# Fitting a minibinder to a Nocardia DUF4440 protein

The target, a DUF4440 domain-containing protein from Nocardia: MRPNLNDPTADPTTQAVAAELAGELQRALETGDADLYDNSFAADVLWGTPFGALVIGHSQINAIHRGMMQPANSPAPASRFEVVVATSPAPGLIVTQIRRQAVDPGGFSEVALYVLVEREGKWWLSAAQNTPIDESKSALKRANSDSAS

The starting minibinder, 94 residues long: MKISREELKALMDIALASDDPADYRDLLEVIFEAKGKYGLTEEEKEEIKEVAKILIERESNSIVYMMAWYGLGILSLKEDEEEYERFWEEVARR

Backbone model:
């Protein structure tokens, strides 16, 4: 029989940690603060970009994020970060999916898988994989668009 | 690898003419593969950054948008020579 791996007794902590991460990501993007955006990243984090590249290590991804969030480079796109799901499948382990949803139509949205590991009371991002959301292929949205035109 | 101005112009023209991530990939490879310090002048870096800004502003393809933003970020790293050289050395080792 396939087990349920989630520990429901850990759920209050699991949801709080995921929500705090989502909030930090949103505040960081809103303020152009790359250090806040990367605040939880482990030194050896695995960062999967939405186009299939892998950036290894906090120092490398933080440098890229600092460049991206310079005021001259960042249009400061409005996004909302929402926890889609968060589970604790083993002690000291949280797996969560957080959606970055563009506020403006046609803006960039993604769902990211985040793996968090606890060390001495702090939760560290061990890995992330960002997956872009392409709503142009939604059958429901295509049908509504065709009807409106 | 050293890129000629003619080759770079062609990559920028292709990127501007398309909404396909594959057509931007070669330009992004030039940016990522540590060619910036040795293969790109400051003028060329500014030209590529302008391409990225155009793609960010016009495109509904979210993958192209994010590729352009990453490229813009890499080309805009702090100009401190030690930090800039260390970044490119690490990228070149991969």
């Amino acid at each position: 029989m396939r087990p349920n791996l989630n520990d429901p007794t850990a759920d209050p902590t699991t949801q709080a940690v995921a929500a705090e991460l989502a909030g930090e990501l949103q505040r960081a993007l809103e303020t152009g603060d790359a250090d806040l955006y990367d605040n939880s990243f482990a030194a050896d984090v695995l960062w999967g970009t939405p186009f299939g590249a892998l950036v290894i290590g906090h120092s490398q991804i933080n440098a890229i994020h600092r460049g991206m969030m310079q005021p001259a480079n960042s249009p400061a796109p409005a996004s909302r970060f929402e926890v889609v799901v968060a589970t604790s499948p083993a002690p000291g382990l949280i797996v969560t999916q957080i959606r970055r949803q563009a506020v403006d139509p046609g803006g960039f949205s993604e769902v990211a898988l985040y793996v968090l590991v606890e060390r001495e009371g702090k939760w560290w991002l061990s890995a992330a994989q960002n997956t872009p959301i392409d709503e142009s292929k939604s059958a429901l949205k295509r049908a509504n668009s065709d009807s409106a035109s | 690898m050293k890129i000629s101005r003619e080759e770079l112009k062609a990559l920028m023209d292709i990127a501007l003419a398309s909404d396909d991530p594959a057509d931007y990939r070669d330009l992004l490879e030039v940016i990522f593969e540590a060619k910036g310090k040795y293969g790109l002048t400051e003028e060329e870096k500014e030209e590529i950054k302008e391409v990225a800004k155009i793609l960010i502003e016009r495109e509904s393809n979210s993958i192209v948008y994010m590729m352009a933003w990453y490229g813009l970020g890499i080309l805009s790293l702090k100009e401190d020579e030690e930090e800039y050289e260390r970044f490119w050395e690490e990228v070149a080792r991969r």

The target site combines loops bearing Phe51, Pro77 and Phe108 with a helix running from Gln60 to Met68. The starting binder meets it mainly through helix 4, assisted by helices 2 and 5. All structures and outcomes here are computed predictions about the interface, not measurements.

## Helix 4 and its neighbours

The first candidate mutates binder serine 60 to aspartate, tyrosine 65 to alanine and tyrosine 70 to arginine, and is predicted to lose much of its affinity. Binder Tyr70 starts out hydrogen-bonded to target Trp47 and nestled among target Phe51, Ile64 and Met68, while binder Tyr65 lies against target Phe108. The variant cannot be placed reliably, so its contacts are unknown. A charge in that greasy pocket is a plausible culprit, though the other mutations may contribute.

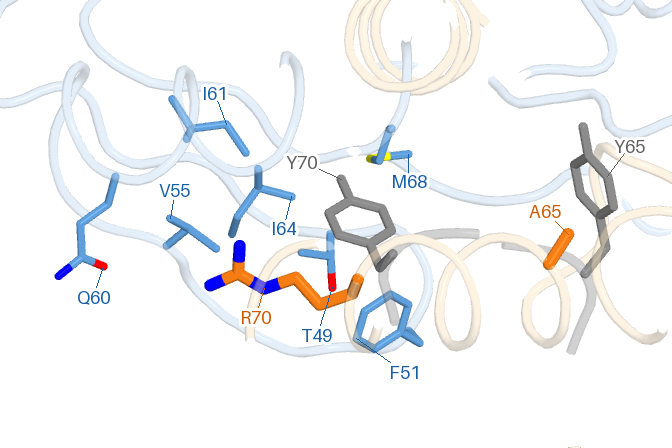
Tyrosine 70 to arginine and tyrosine 65 to alanine, overlaid on the earlier pose, with old side chains gray, new ones orange, and target residues including Phe51, Ile64 and Met68 blue. In every panel, a dashed line is a polar contact in that particular model; only those that persist from model to model count as bonds in the text.

Mutating phenylalanine 32 to glutamine, serine 62 to glutamate and isoleucine 63 to glutamate gives a binder expected to engage the target more strongly than the start. The pose shifts. Binder residue 32 leaves target Phe51 for Ala53 and a hydrogen bond to the Leu54 backbone. Binder Glu62 gains a salt bridge with target Arg100 and a hydrogen bond to the Phe108 backbone, and binder Glu63 rests against target Phe51 and Phe108. Binder Tyr65 now hydrogen-bonds to the backbone of target Met68. The new polar contacts probably outweigh those lost, and this becomes the running best.

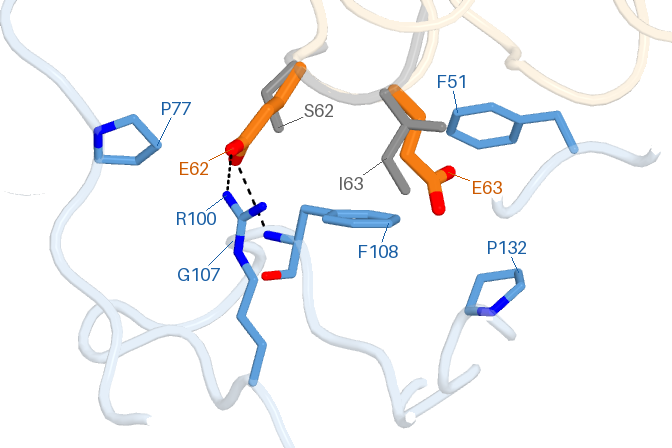
Serine 62 to glutamate and isoleucine 63 to glutamate near target Phe51, Arg100 and Phe108, with the old binder overlaid on the new pose.

With glutamate 63 to phenylalanine, tyrosine 65 to phenylalanine and tyrosine 84 to asparagine, the modelled complex seems far more loosely bound. Binder residue 63 keeps target Phe108 but loses Phe51. Lacking a hydroxyl, binder Phe65 gives up the bond to target Met68 and moves against Asn73. Helix 2 also sheds contacts, so the damage may be distributed.

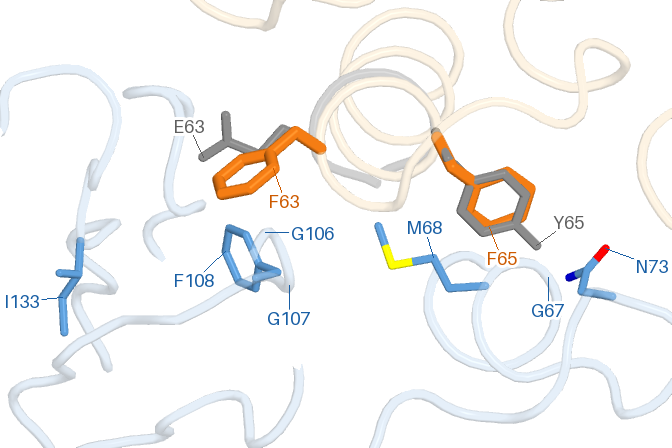
Tyrosine 65 to phenylalanine and glutamate 63 to phenylalanine near target Met68, Asn73 and Phe108.

Predicted affinity following arginine 25 to lysine, tyrosine 65 to methionine and tryptophan 69 to tyrosine turns out lower. Neither Lys25 nor Met65 of the binder holds the target, and the smaller ring at 69 keeps target Met68 but loses Gly67. The pose shifts, and the salt bridge to target Arg100 breaks.

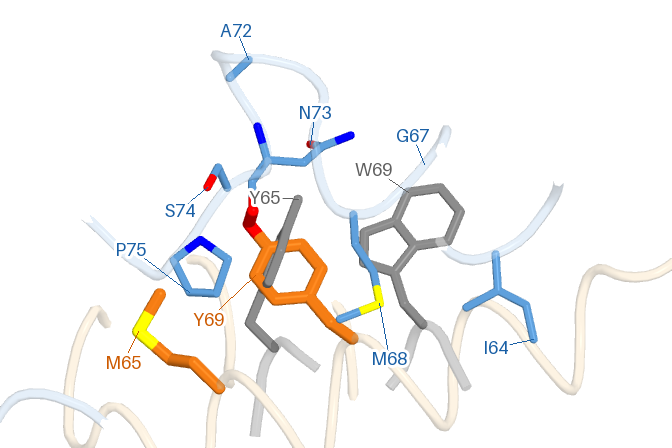
Tryptophan 69 to tyrosine and tyrosine 65 to methionine near target Gly67, Met68 and Asn73.

The candidate with glutamate 62 to isoleucine, tyrosine 65 to asparagine and arginine 94 to lysine roughly keeps its predicted affinity, and is not adopted. Binder Ile62 still touches target Phe108, but the polar bonds from positions 62 and 65 disappear. Hydrophobic packing by isoleucine may compensate; either way, those bonds look dispensable here.

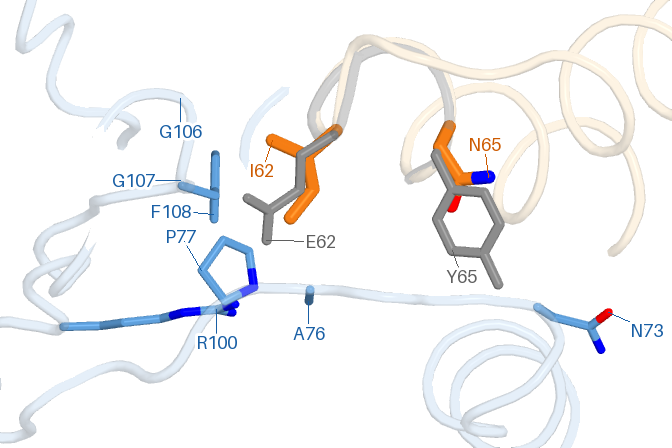
Glutamate 62 to isoleucine and tyrosine 65 to asparagine near target Asn73, Arg100 and Phe108.

## The rim and the scaffold behind it

The variant with alanine 22 to glutamate and tryptophan 88 to leucine is predicted to engage the target more strongly than the running best, and replaces it. Binder Glu22 makes no lasting contact, while binder Leu88 keeps target Arg66 and loses Ala63. Leucine may fit more easily beside the target helix, but the contacts do not explain the gain.

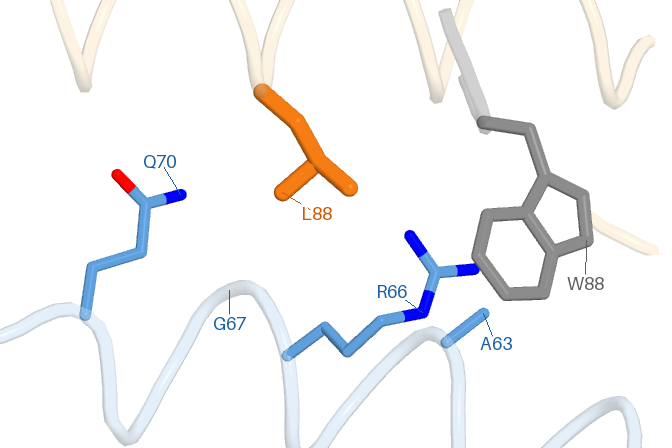
Tryptophan 88 to leucine near target Ala63, Arg66 and Gln70, with the old binder overlaid on the new pose.

With lysine 35 to glutamate, glycine 39 to aspartate and glutamate 59 to arginine, the modelled complex seems more tightly bound, and all three carry forward. Of these previously uninvolved binder loop positions, only Arg59 reaches across, hydrogen-bonding to the backbone of target Ser74. That bond may help, and the gain comes despite binder Glu62 losing its salt bridge and hydrogen bond.

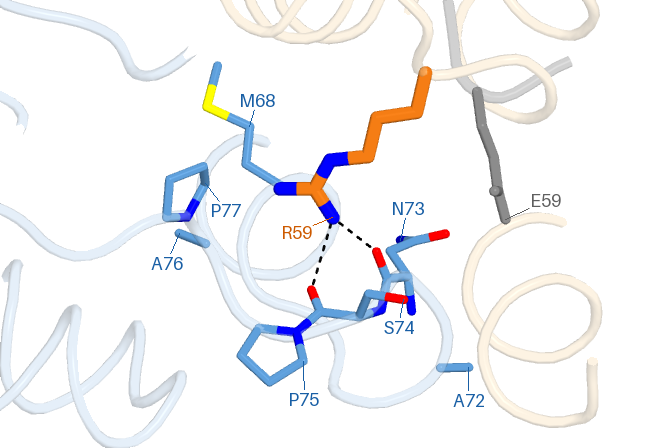
Glutamate 59 to arginine near target Asn73, Ser74 and Pro75.

Computed affinity after glutamate 62 to threonine, methionine 67 to leucine and valine 91 to serine comes out lower. Binder Leu67 preserves the contact with target Phe51, but binder Thr62 falls short of target Pro77, and binder Ser91 only grazes target Gln70. The smaller side chains probably cost some packing.

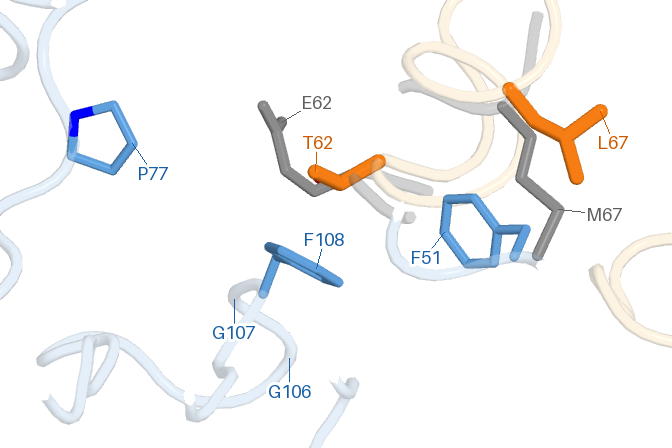
Glutamate 62 to threonine and methionine 67 to leucine near target Phe51, Pro77 and Phe108.

The candidate with lysine 9 to glutamate and lysine 45 to alanine suffers a large predicted loss of affinity. Neither binder position holds the target before or after. Binder Glu62 trades target Pro77 for a renewed salt bridge to Arg100, which hardly explains such a drop.

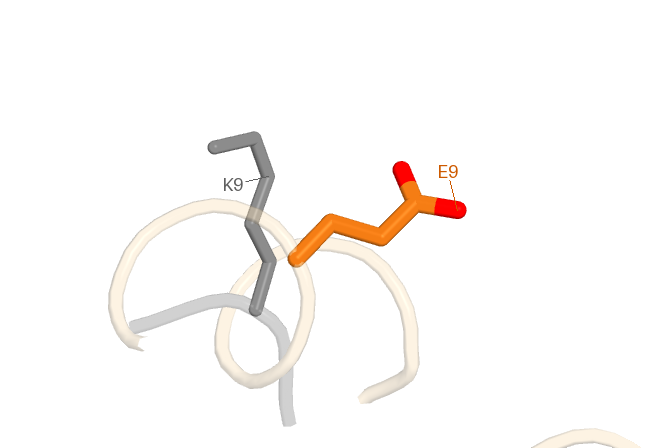
Lysine 9 to glutamate, with no target residue close enough to draw.

Combining tyrosine 24 to methionine, lysine 45 to alanine and alanine 52 to leucine is expected to make the binder engage more strongly, giving a new running best. None of these positions has a stable target contact, so any explanation, such as better internal packing, is conjecture. Ala45 is tolerated here, which casts suspicion on Glu9 in the preceding binder.

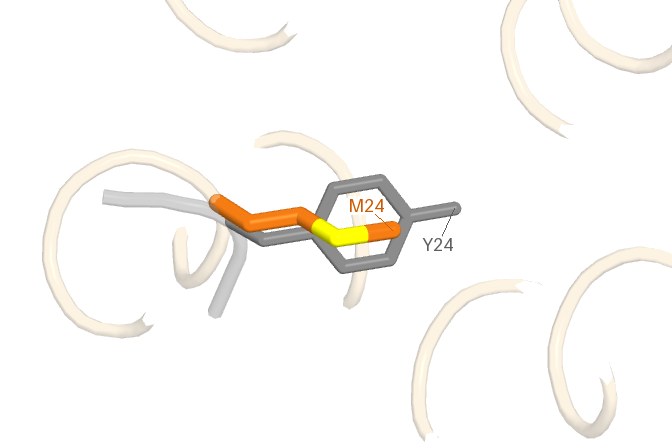
Tyrosine 24 to methionine, with no target residue within drawing range.

## Around the target's aromatic loops and helix

With glutamate 62 to glutamine and leucine 88 to tyrosine, the predicted complex seems more loosely bound. Binder residue 62 moves from target Pro77 to Phe108. Binder Tyr88 covers target Arg66 and Gly67, but its backbone no longer hydrogen-bonds to target Gln70. As with tryptophan, a bulky ring may sit awkwardly here.

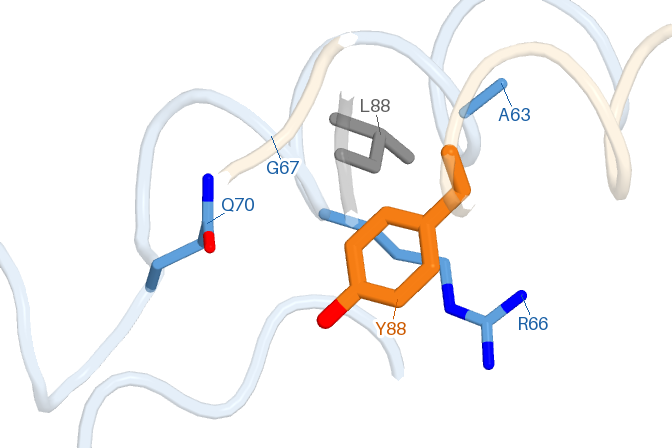
Leucine 88 to tyrosine near target Arg66, Gly67 and Gln70.

Predicted affinity following glutamate 63 to phenylalanine, tyrosine 65 to leucine and arginine 94 to leucine turns out far lower. Binder Phe63 again loses target Phe51, this time lying against Phe108 and Asp134. Binder Leu65 releases target Met68, and the backbone of binder residue 94 loses its bond to target Asn73. Aromatic neighbours apparently do not guarantee that another ring will fit.

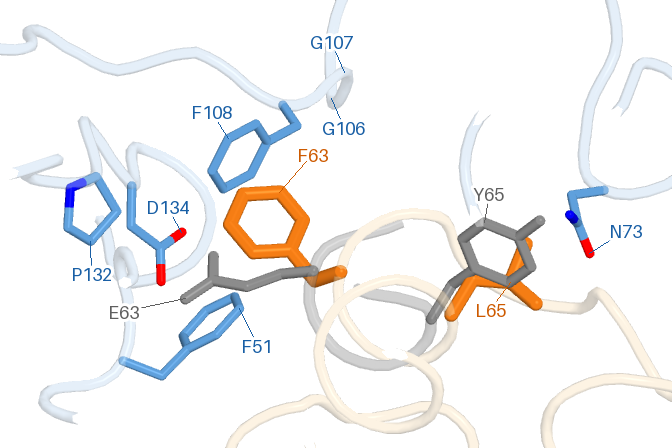
Glutamate 63 to phenylalanine and tyrosine 65 to leucine near target Phe51, Phe108 and Asp134.

The candidate with glutamate 29 to aspartate, glutamate 57 to arginine and glutamate 81 to lysine keeps about the same computed affinity. All three positions stay off the interface, which may be why even charge reversals are tolerated. Binder Tyr65 adds a hydrogen bond to the backbone of target Gly67 without evident benefit, and the running best stands.

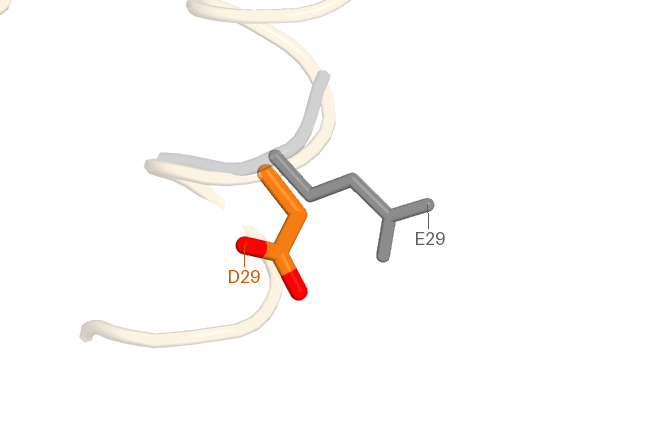
Glutamate 29 to aspartate, with no target residue near enough to show.

The variant with glutamate 63 to serine, glycine 73 to leucine and alanine 92 to leucine is predicted to engage far less strongly than the running best. Binder Ser63 keeps target Phe51 but loses Phe108. Binder Leu73 now presses on target Val55 and Ile64, and binder Leu92 on target Arg66, yet binder Leu77 and Tyr84 lose contacts with the target helix. The added bulk may wedge the surfaces apart.

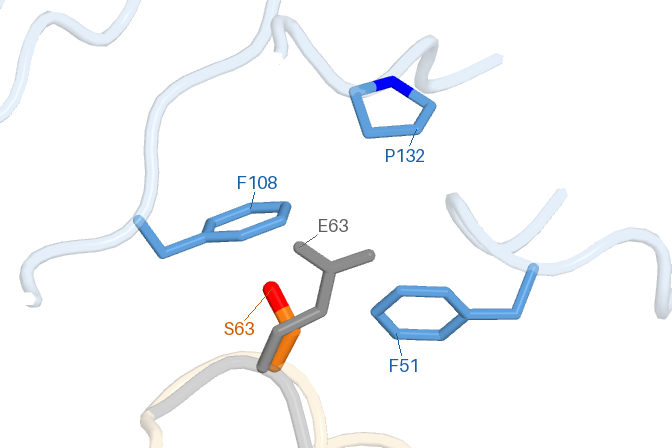
Glutamate 63 to serine near target Phe51, Phe108 and Pro132.

With tryptophan 69 to lysine and lysine 78 to histidine, the modelled complex seems much looser. Binder residue 78 remains uninvolved. Binder Lys69 touches target Met68 and bonds to its backbone but loses Gly67, while binder Tyr65 lets go of target Met68. A flexible, charged chain is probably a poor substitute for the broad indole.

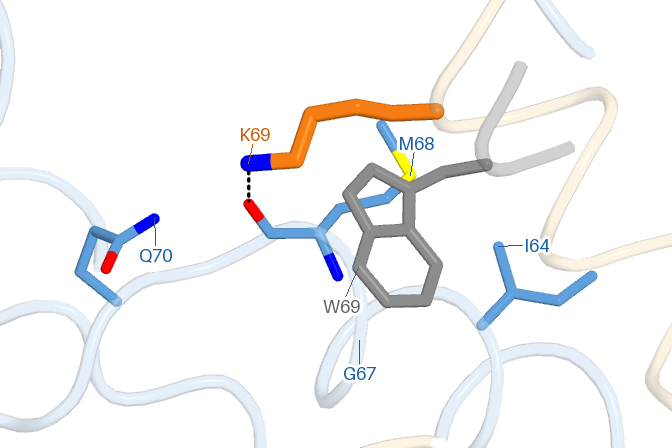
Tryptophan 69 to lysine near target Ile64, Gly67 and Met68.

Computed affinity after glutamate 62 to phenylalanine, tryptophan 69 to histidine and leucine 88 to glutamine is far lower. In a shifted pose, binder Phe62 leaves target Pro77 for Pro50, Phe108, Glu110 and Pro132. Meanwhile binder His69 only brushes target Met68, and binder Gln88 disengages. Packing gained on the target loops seemingly cannot repay what is lost along its helix.

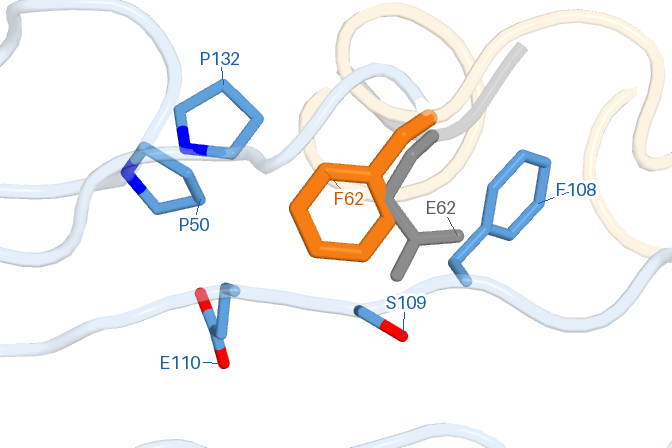
Glutamate 62 to phenylalanine near target Pro50, Phe108 and Pro132, with the old binder overlaid on the new pose.

## The whole interface

The overall best is the candidate that introduced Met24, Ala45 and Leu52, and it inherits Glu22, Gln32, Glu35, Asp39, Arg59, Glu62, Glu63 and Leu88. It is predicted to bind far better than the start, with a confidently modelled interface.

Its sequence: MKISREELKALMDIALASDDPEDMRDLLEVIQEAEGKYDLTEEEAEEIKEVLKILIERRSNEEVYMMAWYGLGILSLKEDEEEYERFLEEVARR

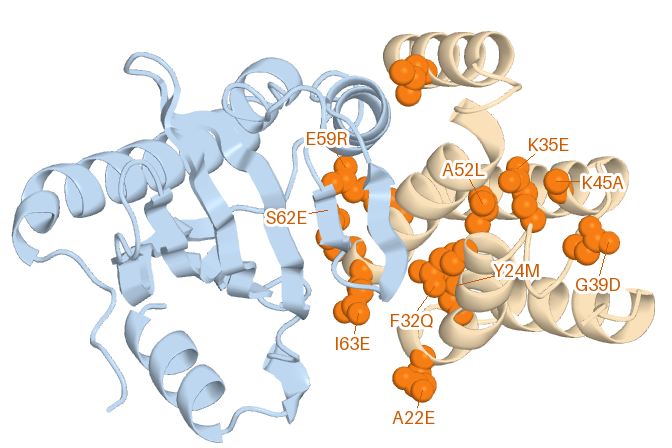
The final complex, with the target pale blue, the binder pale orange, and side chains that differ from the start as orange spheres.

The predictions favor an aromatic and hydrophobic centre on binder helix 4: Tyr70 bonding to target Trp47, Trp69 covering target Gly67 and Met68, Met66 and Met67 against target Phe51, and Leu77 against target Ala63 and Ile64. Around it they favor polar side chains with reach, namely binder Gln32, Arg59, Glu62 and Glu63. On helix 5, the binder's compact Leu88 and acidic Glu85 meet target Arg66, the latter through a salt bridge. Binder Tyr65 suits target Met68, although positions 62 and 65 tolerate isoleucine and asparagine together.

On the binder, the predictions disfavor arginine at 70, smaller replacements for Trp69, phenylalanine or serine at 63, bulk at 73, large rings at 88 and, away from the interface, glutamate at 9. Every candidate carries several mutations, so each of these preferences remains an inference.